# Study Guide: Reading Mutations at the Prp Interface

The target is the bacterial ribosomal processing cysteine protease Prp, or possibly one domain of it, and the binder is a nanobody.

Target sequence: MTRVVYKKNHGHYFECTGHSNYDQNGKDLVCAAVSTLCCTLANSLMEKGIEPIAYEDGAVVIRTSEEDLETSTIFHTVMIGFDCLAEQYGDYIEIF

Starting nanobody, the first baseline: EVQLVESGGGLVQAGGSLRLSCVASGIDIEDDVTAWYRQPPGNERDWVATIVDDSPAYADSVKGRFTVSRDNAKNTLYLQMNSLEPEDTATYYCWDFDNNIWGQGTLVTVSS

This is the structural model for those sequences.
């Protein structure tokens, strides 16, 4: 189960964790999609000078107090991607 | 007014256990994102564990050894640390997202 946390309150908090447990083809596709979304979020934010707190195998943790439109749009766009995944693969993704 | 206070740190032998506490005042942590971080001597502050809606997550370096939990009645965040290693030596901080506040830290020293 991939665990995604997103909270917006005077800034942004994002966390994506979950163990890759390969036993079905659907899980492989989900892991690839999740990794792509996390990478997109992290790299887009790093281009703005926002460094992840954790960016390691199995965990991405990002916290920022930035509330500008560009930063908020990046989070919003990526979270739409996670929402789309959860609609199709809700047995593999939980969003908090 | 809003405050996080860590306690429970100390000196422990490798393989030992400690339980850290973080008491929150002036805020309610029940619906918040709360976390433990640690700062090894001479290094940056590293993420250790997070808990939100009773769902915990851990850094790879502590998985299976550390357990984060929350007692909402006591407004307290806990970190149970088992099988401690010298590499776990650090000042441990709790953090609260809604208010973006940190505690003062509690020192954990693990001797070999």
């Amino acid at each position: 189960m991939t665990r995604v946390v997103y909270k917006k309150n005077h800034g942004h908090y994002f966390e994506c964790t979950g163990h890759s447990n390969y036993d079905q083809n659907g899980k492989d596709l989900v892991c690839a999609a999740v990794s792509t979304l996390c990478c997109t979020l992290a790299n887009s934010l790093m281009e703005k000078g926002i460094e992840p707190i954790a960016y390691e195998d199995g965990a991405v943790v990002i916290r920022t107090s930035e509330e500008d439109l560009e930063t908020s749009t990046i989070f919003h766009t990526v979270m739409i991607g996670f929402d789309c995944l959860a609609e199709q693969y809700g047995d593999y993704i939980e969003i908090f | 007014e809003v405050q996080l206070v860590e306690s429970g740190g100390g000196l422990v032998q490798a393989g030992g256990s400690l339980r850290l506490s973080c008491v929150a005042s002036g805020i309610d942590i029940e619906d918040d994102v709360t976390a433990w971080y640690r700062q090894p001597p001479g290094n940056e502050r590293d993420w250790v564990a997070t808990i939100v809606d009773d769902s915990p997550a851990y850094a790879d370096s502590v998985k299976g050894r550390f357990t984060v939990s929350r007692d909402n009645a006591k407004n307290t965040l806990y970190l149970q640390m088992n099988s401690l290693e010298p590499e776990d030596t650090a000042t441990y901080y709790c953090w609260d997202f809604d208010n973006n506040i940190w505690g003062q830290g509690t020192l954990v020293t693990v001797s070999s």

Both the structures and the verdicts here are computed: each variant is judged on a predicted model of the complex and how sound its interface looks, not on a laboratory measurement. Residues are numbered sequentially along each chain as shown.

## 1. T50N

T50 lies in CDR2 of the binder. Its side chain hydrogen-bonds to the target's Y13 and E15 and rests against E15. The mutation T50N swaps a small hydroxyl-bearing residue for a somewhat larger amide. Can the amide take over?

Result: T50N is strongly disfavored by the calculation, and the baseline is unchanged. The model no longer settles on a reliable placement, so no new contacts can be read. Asparagine is polar too, so polarity alone is probably not enough here; its different size and shape may be the problem.

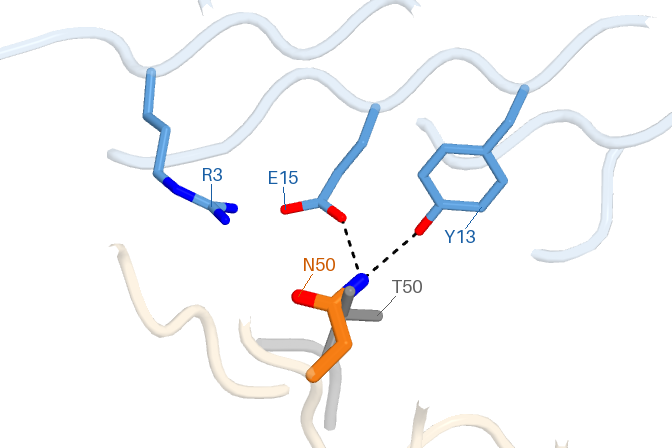
Close-up of T50N with the old side chain in gray, the new one in orange and the target's R3, Y13 and E15 in blue. Only one of the repeated predictions is pictured each time, with dashes for its possible hydrogen bonds; the text follows the consensus of the predictions, so the two can differ.

## 2. V52Y with P56Y

Two CDR2 mutations arrive together. V52 packs against the target's V5, while P56 only grazes the target's R3. Both become tyrosine, a large aromatic residue with a hydroxyl. Does the loop have room for two of them?

Result: The calculation predicts a large loss, and neither mutation is kept. The predicted complex loses its dependable arrangement. The added bulk is a plausible cause, but the pair was tested as a unit, so the blame cannot be divided.

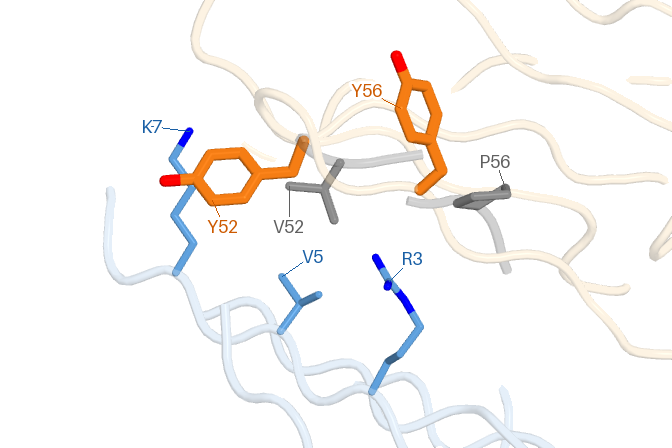
Close-up of V52Y and P56Y beside the target's R3, V5 and K7.

## 3. D53I

D53, also in CDR2, packs against the target's F96, an aromatic residue. D53I replaces a charged side chain with a greasy, branched one. Would an oily partner suit F96 better?

Result: This variant is disfavored, a plain predicted loss, and D53 stays. I53 still packs on F96, and the backbone of the binder's D98 gains a hydrogen bond to the target's N9, but the binder's W47 no longer packs on the target's A59. Perhaps the acid's negative charge matters here, although the contacts show no direct partner for it.

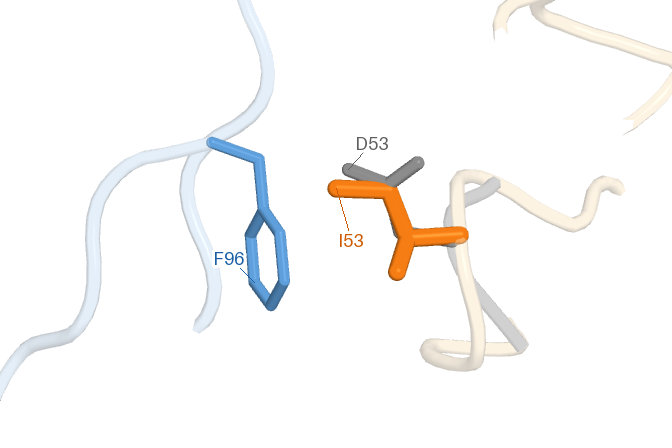
Close-up of D53I beside the target's F96.

## 4. S55R

S55 is a CDR2 residue that meets the target's R3 through hydrogen bonds from both its backbone and its side chain, and it packs on R3 and F96. S55R puts a long, positively charged side chain in its place. How does that sit with this neighborhood?

Result: A large predicted loss; the baseline keeps S55. No trustworthy pose emerges, so the fate of the old contacts is unknown. The likely reason is that arginine is bulky and carries the same charge as the target's R3.

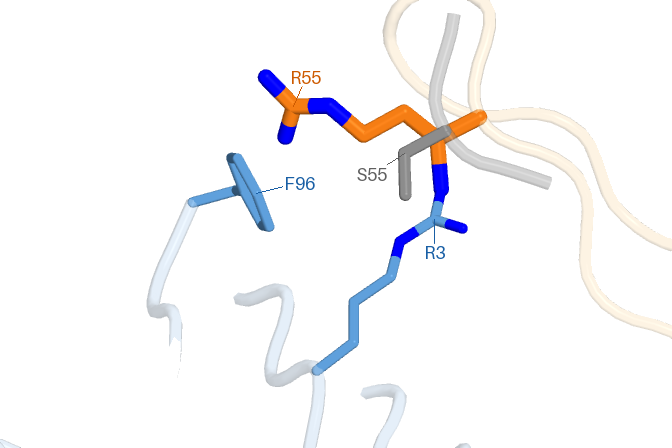
Close-up of S55R beside the target's R3 and F96.

## 5. V52P

Here V52, which packs on the target's V5, is changed alone. V52P keeps a small nonpolar side chain but makes it part of a rigid ring. Is being small and nonpolar sufficient?

Result: The calculation strongly disfavors V52P, and valine remains. The model gives no dependable interface to inspect. Proline restricts the backbone, so it may disturb the shape of the loop.

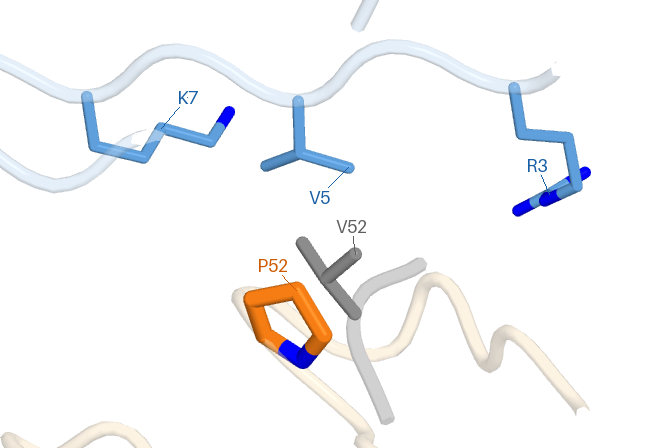
Close-up of V52P beside the target's R3, V5 and K7.

## 6. F97M with N100E

Both mutations are in CDR3. F97 packs broadly over the target's K7, K8, N9, H12 and Y13, and N100 hydrogen-bonds to the target's R63. The variant exchanges the aromatic ring for flexible methionine and the neutral amide for a negatively charged acid. What happens when both change?

Result: The pair is favored by the calculation, and both mutations enter the baseline. M97 keeps only the packing on K7 and Y13, while E100 now packs on the target's H10 and the backbone of D98 hydrogen-bonds to N9. Some contacts disappear: V33 with Y13, V52 with V5, and the T50 hydrogen bond to Y13. An acid may suit this target stretch, rich in basic residues, but the effects of the two mutations remain unseparated.

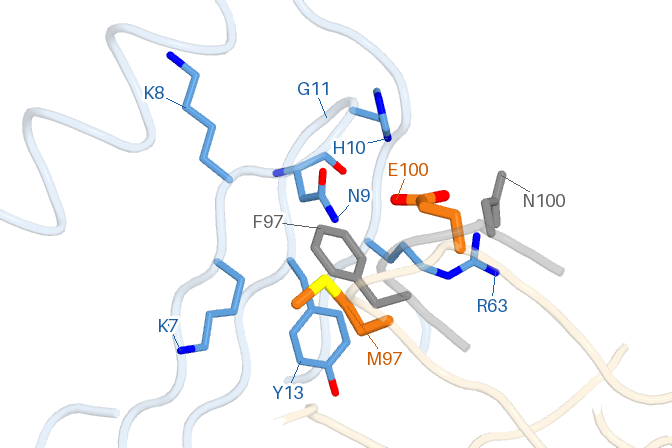
Close-up of F97M and N100E beside the target's K7, K8, N9, H10, G11, Y13 and R63.

## 7. D53E

Position 53 returns, on the baseline carrying M97 and E100. D53 still packs on the target's F96. D53E keeps the negative charge and lengthens the side chain by one carbon. Does the extra length matter?

Result: D53E is favored, a plain predicted gain, and it joins the baseline. E53 still packs on F96 but also comes near the target's E94, which has the same charge and should be a mild drawback. The contacts therefore do not explain the gain; the longer chain may simply cover F96 better while retaining the charge.

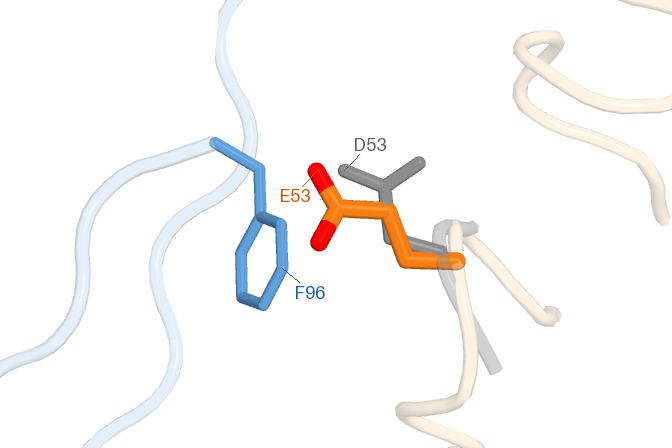
Close-up of D53E beside the target's F96.

## 8. A57S with Y58K

A57, in CDR2, packs on the target's T17, and its neighbor Y58 scarcely reaches the target's E56. The variant gives position 57 a hydroxyl and turns Y58 into a positively charged lysine. Do new polar groups help?

Result: A large predicted loss, so neither mutation is carried forward. Yet S57 keeps its packing on T17 and gains hydrogen bonds to the target's R3 and E15, and E53 moves out of E94's range. K58 finds no lasting partner on the target. These contacts do not account for so poor a verdict, and the pair leaves the responsible mutation unknown.

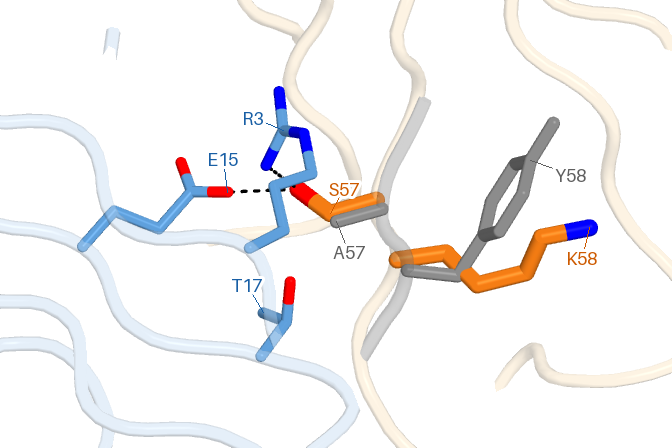
Close-up of A57S and Y58K beside the target's R3, E15 and T17.

## 9. S55T

In the current baseline, S55 hydrogen-bonds to the target's R3 through both backbone and side chain and packs on F96. S55T retains the hydroxyl and adds a methyl group. Is that a harmless change?

Result: The calculation disfavors it heavily, and serine stays. T55 keeps the backbone hydrogen bond to R3 and packs on R3 and F96, but the side-chain hydrogen bond is gone. E53 also loses its proximity to E94. The extra methyl probably fits poorly where serine's hydroxyl had met R3.

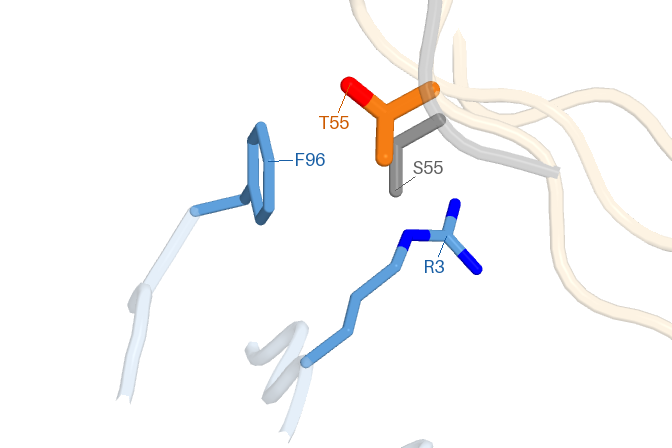
Close-up of S55T beside the target's R3 and F96.

## 10. A57K

A57 packs on the target's T17. This time it changes alone, to lysine, which is long, flexible and positively charged. Can the surface accommodate it?

Result: A57K brings a large predicted loss, and the baseline is left as it was. No clear binding arrangement survives in the model. Lysine's length is a reasonable suspect at a position where alanine sits close to the target.

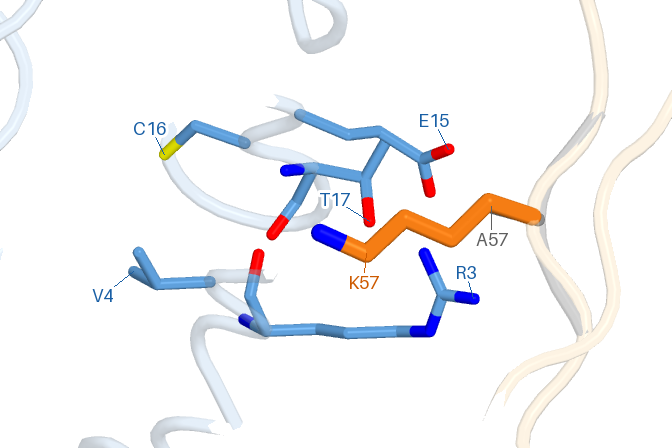
Close-up of A57K, laid onto the earlier design's pose, beside the target's R3, V4, E15, C16 and T17.

## 11. T50Y

In this baseline, T50 hydrogen-bonds to the target's E15 and packs against it. T50Y still offers a hydroxyl, now at the far end of a large aromatic ring. Does having a hydroxyl suffice?

Result: It is strongly disfavored, and threonine remains. The predicted complex is too uncertain to supply new contacts. The ring's bulk probably outweighs any benefit from its hydroxyl.

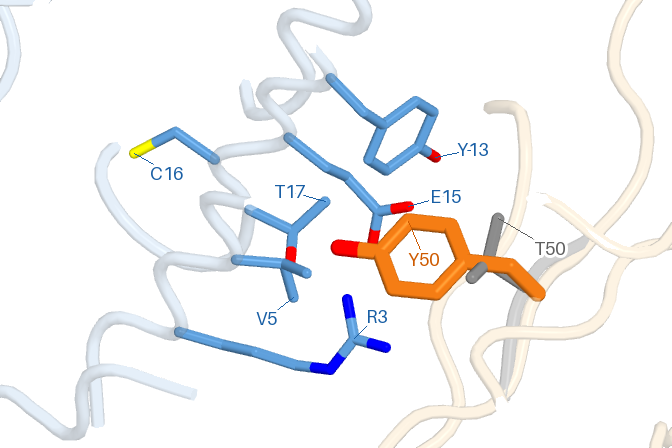
Close-up of T50Y, laid onto the earlier design's pose, beside the target's R3, V5, Y13, E15, C16 and T17.

## 12. A57G

Position 57 now goes the other way in size. A57 packs on the target's T17; A57G removes its methyl group, leaving no side chain beyond hydrogen. Is the lost packing missed?

Result: A57G is favored by the calculation, a plain predicted gain, and glycine enters the baseline. G57 lies only lightly against the target's R3, E15 and T17. Elsewhere, the side chain of the binder's D60 gains hydrogen bonds to the backbone of the target's D57 and G58, and E53 no longer crowds E94. Less bulk at 57 may let the neighboring surfaces fit together better.

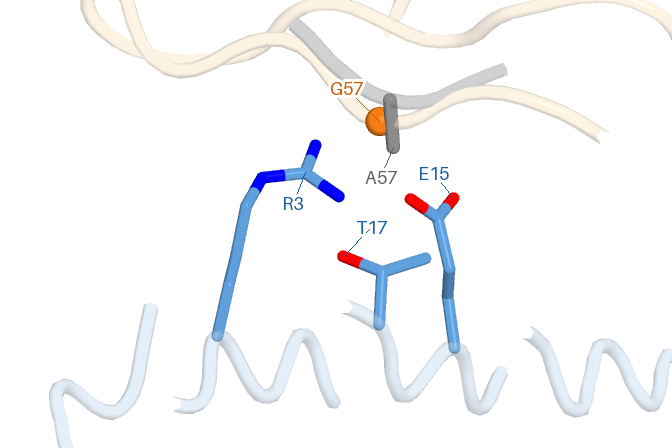
Close-up of A57G beside the target's R3, E15 and T17.

## 13. V33Y

V33, in CDR1, packs on the target's K7. V33Y substitutes a much larger aromatic residue with a polar tip. Does a wider reach improve matters?

Result: The variant is disfavored, a plain predicted loss, and V33 stays. Y33 packs on the target's V5 and K7, V52 regains V5, and D98 forms a salt bridge with K7. The contact list looks richer, so it does not explain the loss; the cost of fitting a bulky ring is one possibility.

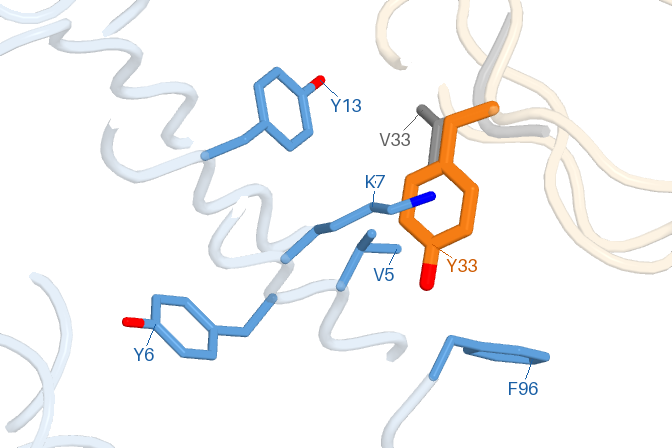
Close-up of V33Y beside the target's V5, Y6, K7, Y13 and F96.

## 14. T50I with P56V

T50 again hydrogen-bonds to both Y13 and E15 of the target and packs on E15; P56 barely meets R3. T50I keeps a branched shape but drops the hydroxyl, while P56V replaces the ring with an open, nonpolar side chain. Can shape stand in for polarity?

Result: A large predicted loss, and neither mutation is adopted. The model offers no pose worth interpreting. Isoleucine cannot make threonine's side-chain hydrogen bonds, which may be decisive, though P56V could contribute.

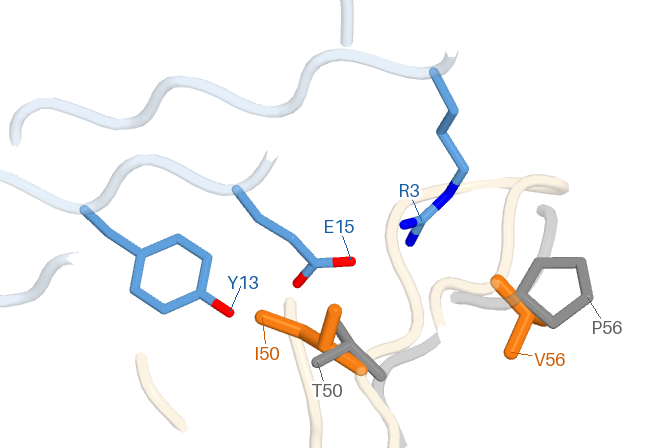
Close-up of T50I and P56V, laid onto the earlier design's pose, beside the target's R3, Y13 and E15.

## 15. T50H

The same T50, with its hydrogen bonds to the target's Y13 and E15, is now replaced alone by histidine. T50H brings a polar ring that can hydrogen-bond and is larger than threonine. Is this a better compromise?

Result: The calculation strongly disfavors T50H, and the baseline holds. Once more the predicted placement is unreliable. The ring is probably too large for threonine's place, despite being polar.

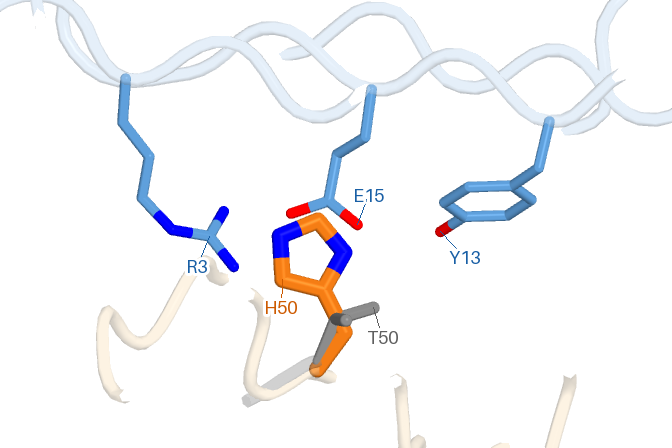
Close-up of T50H, laid onto the earlier design's pose, beside the target's R3, Y13 and E15.

## 16. V52I

V52 now packs on the target's F96 rather than V5. V52I adds a single carbon and stays nonpolar and branched. Does this small extension register?

Result: The calculation is indifferent, with essentially no predicted change, so V52 is retained. I52 packs on F96 just as valine does. The two side chains are probably too alike to be told apart here.

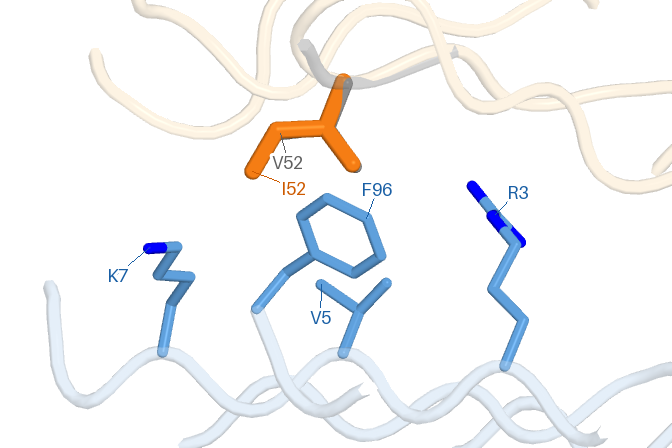
Close-up of V52I beside the target's R3, V5, K7 and F96.

## The Final Design and Its Lessons

The best design is the baseline left by variant 12. It carries D53E, A57G, F97M and N100E, and is predicted to be far better than the starting nanobody.

Final sequence: EVQLVESGGGLVQAGGSLRLSCVASGIDIEDDVTAWYRQPPGNERDWVATIVEDSPGYADSVKGRFTVSRDNAKNTLYLQMNSLEPEDTATYYCWDMDNEIWGQGTLVTVSS

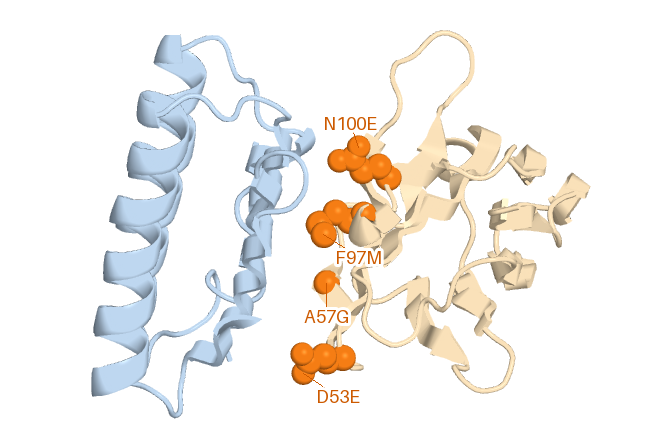
The whole final complex, with the target in pale blue, the binder in pale orange and the side chains that differ from the start as orange spheres.

The predictions favor a CDR2 that is compact and precisely polar. Position 50 wants threonine, small and hydroxyl-bearing, facing the target's Y13 and E15: asparagine, tyrosine and histidine all fail there, as does isoleucine when paired with P56V. Position 55 wants serine against R3, since even one extra methyl is costly and a positive charge fares no better.

Position 52 accepts a branched, nonpolar side chain, valine or isoleucine, but not proline; tyrosine failed only in company with P56Y. Position 53, beside F96, favors a long acid over a shorter one, and the shorter acid over isoleucine. Position 57 favors glycine. Lysine is clearly poor there, while serine was tested only with Y58K.

In CDR1, valine at 33 is preferred to tyrosine against K7. In CDR3, methionine at 97 and glutamate at 100 work as a pair near K7, Y13 and H10, with their separate merits unknown. W47, W95 and D60 also contribute contacts to the final model, but none was varied.

What to avoid, then, is bulk in the middle of CDR2, positive charge beside R3, and the assumption that more contacts mean a better prediction: V33Y gained contacts and still lost ground.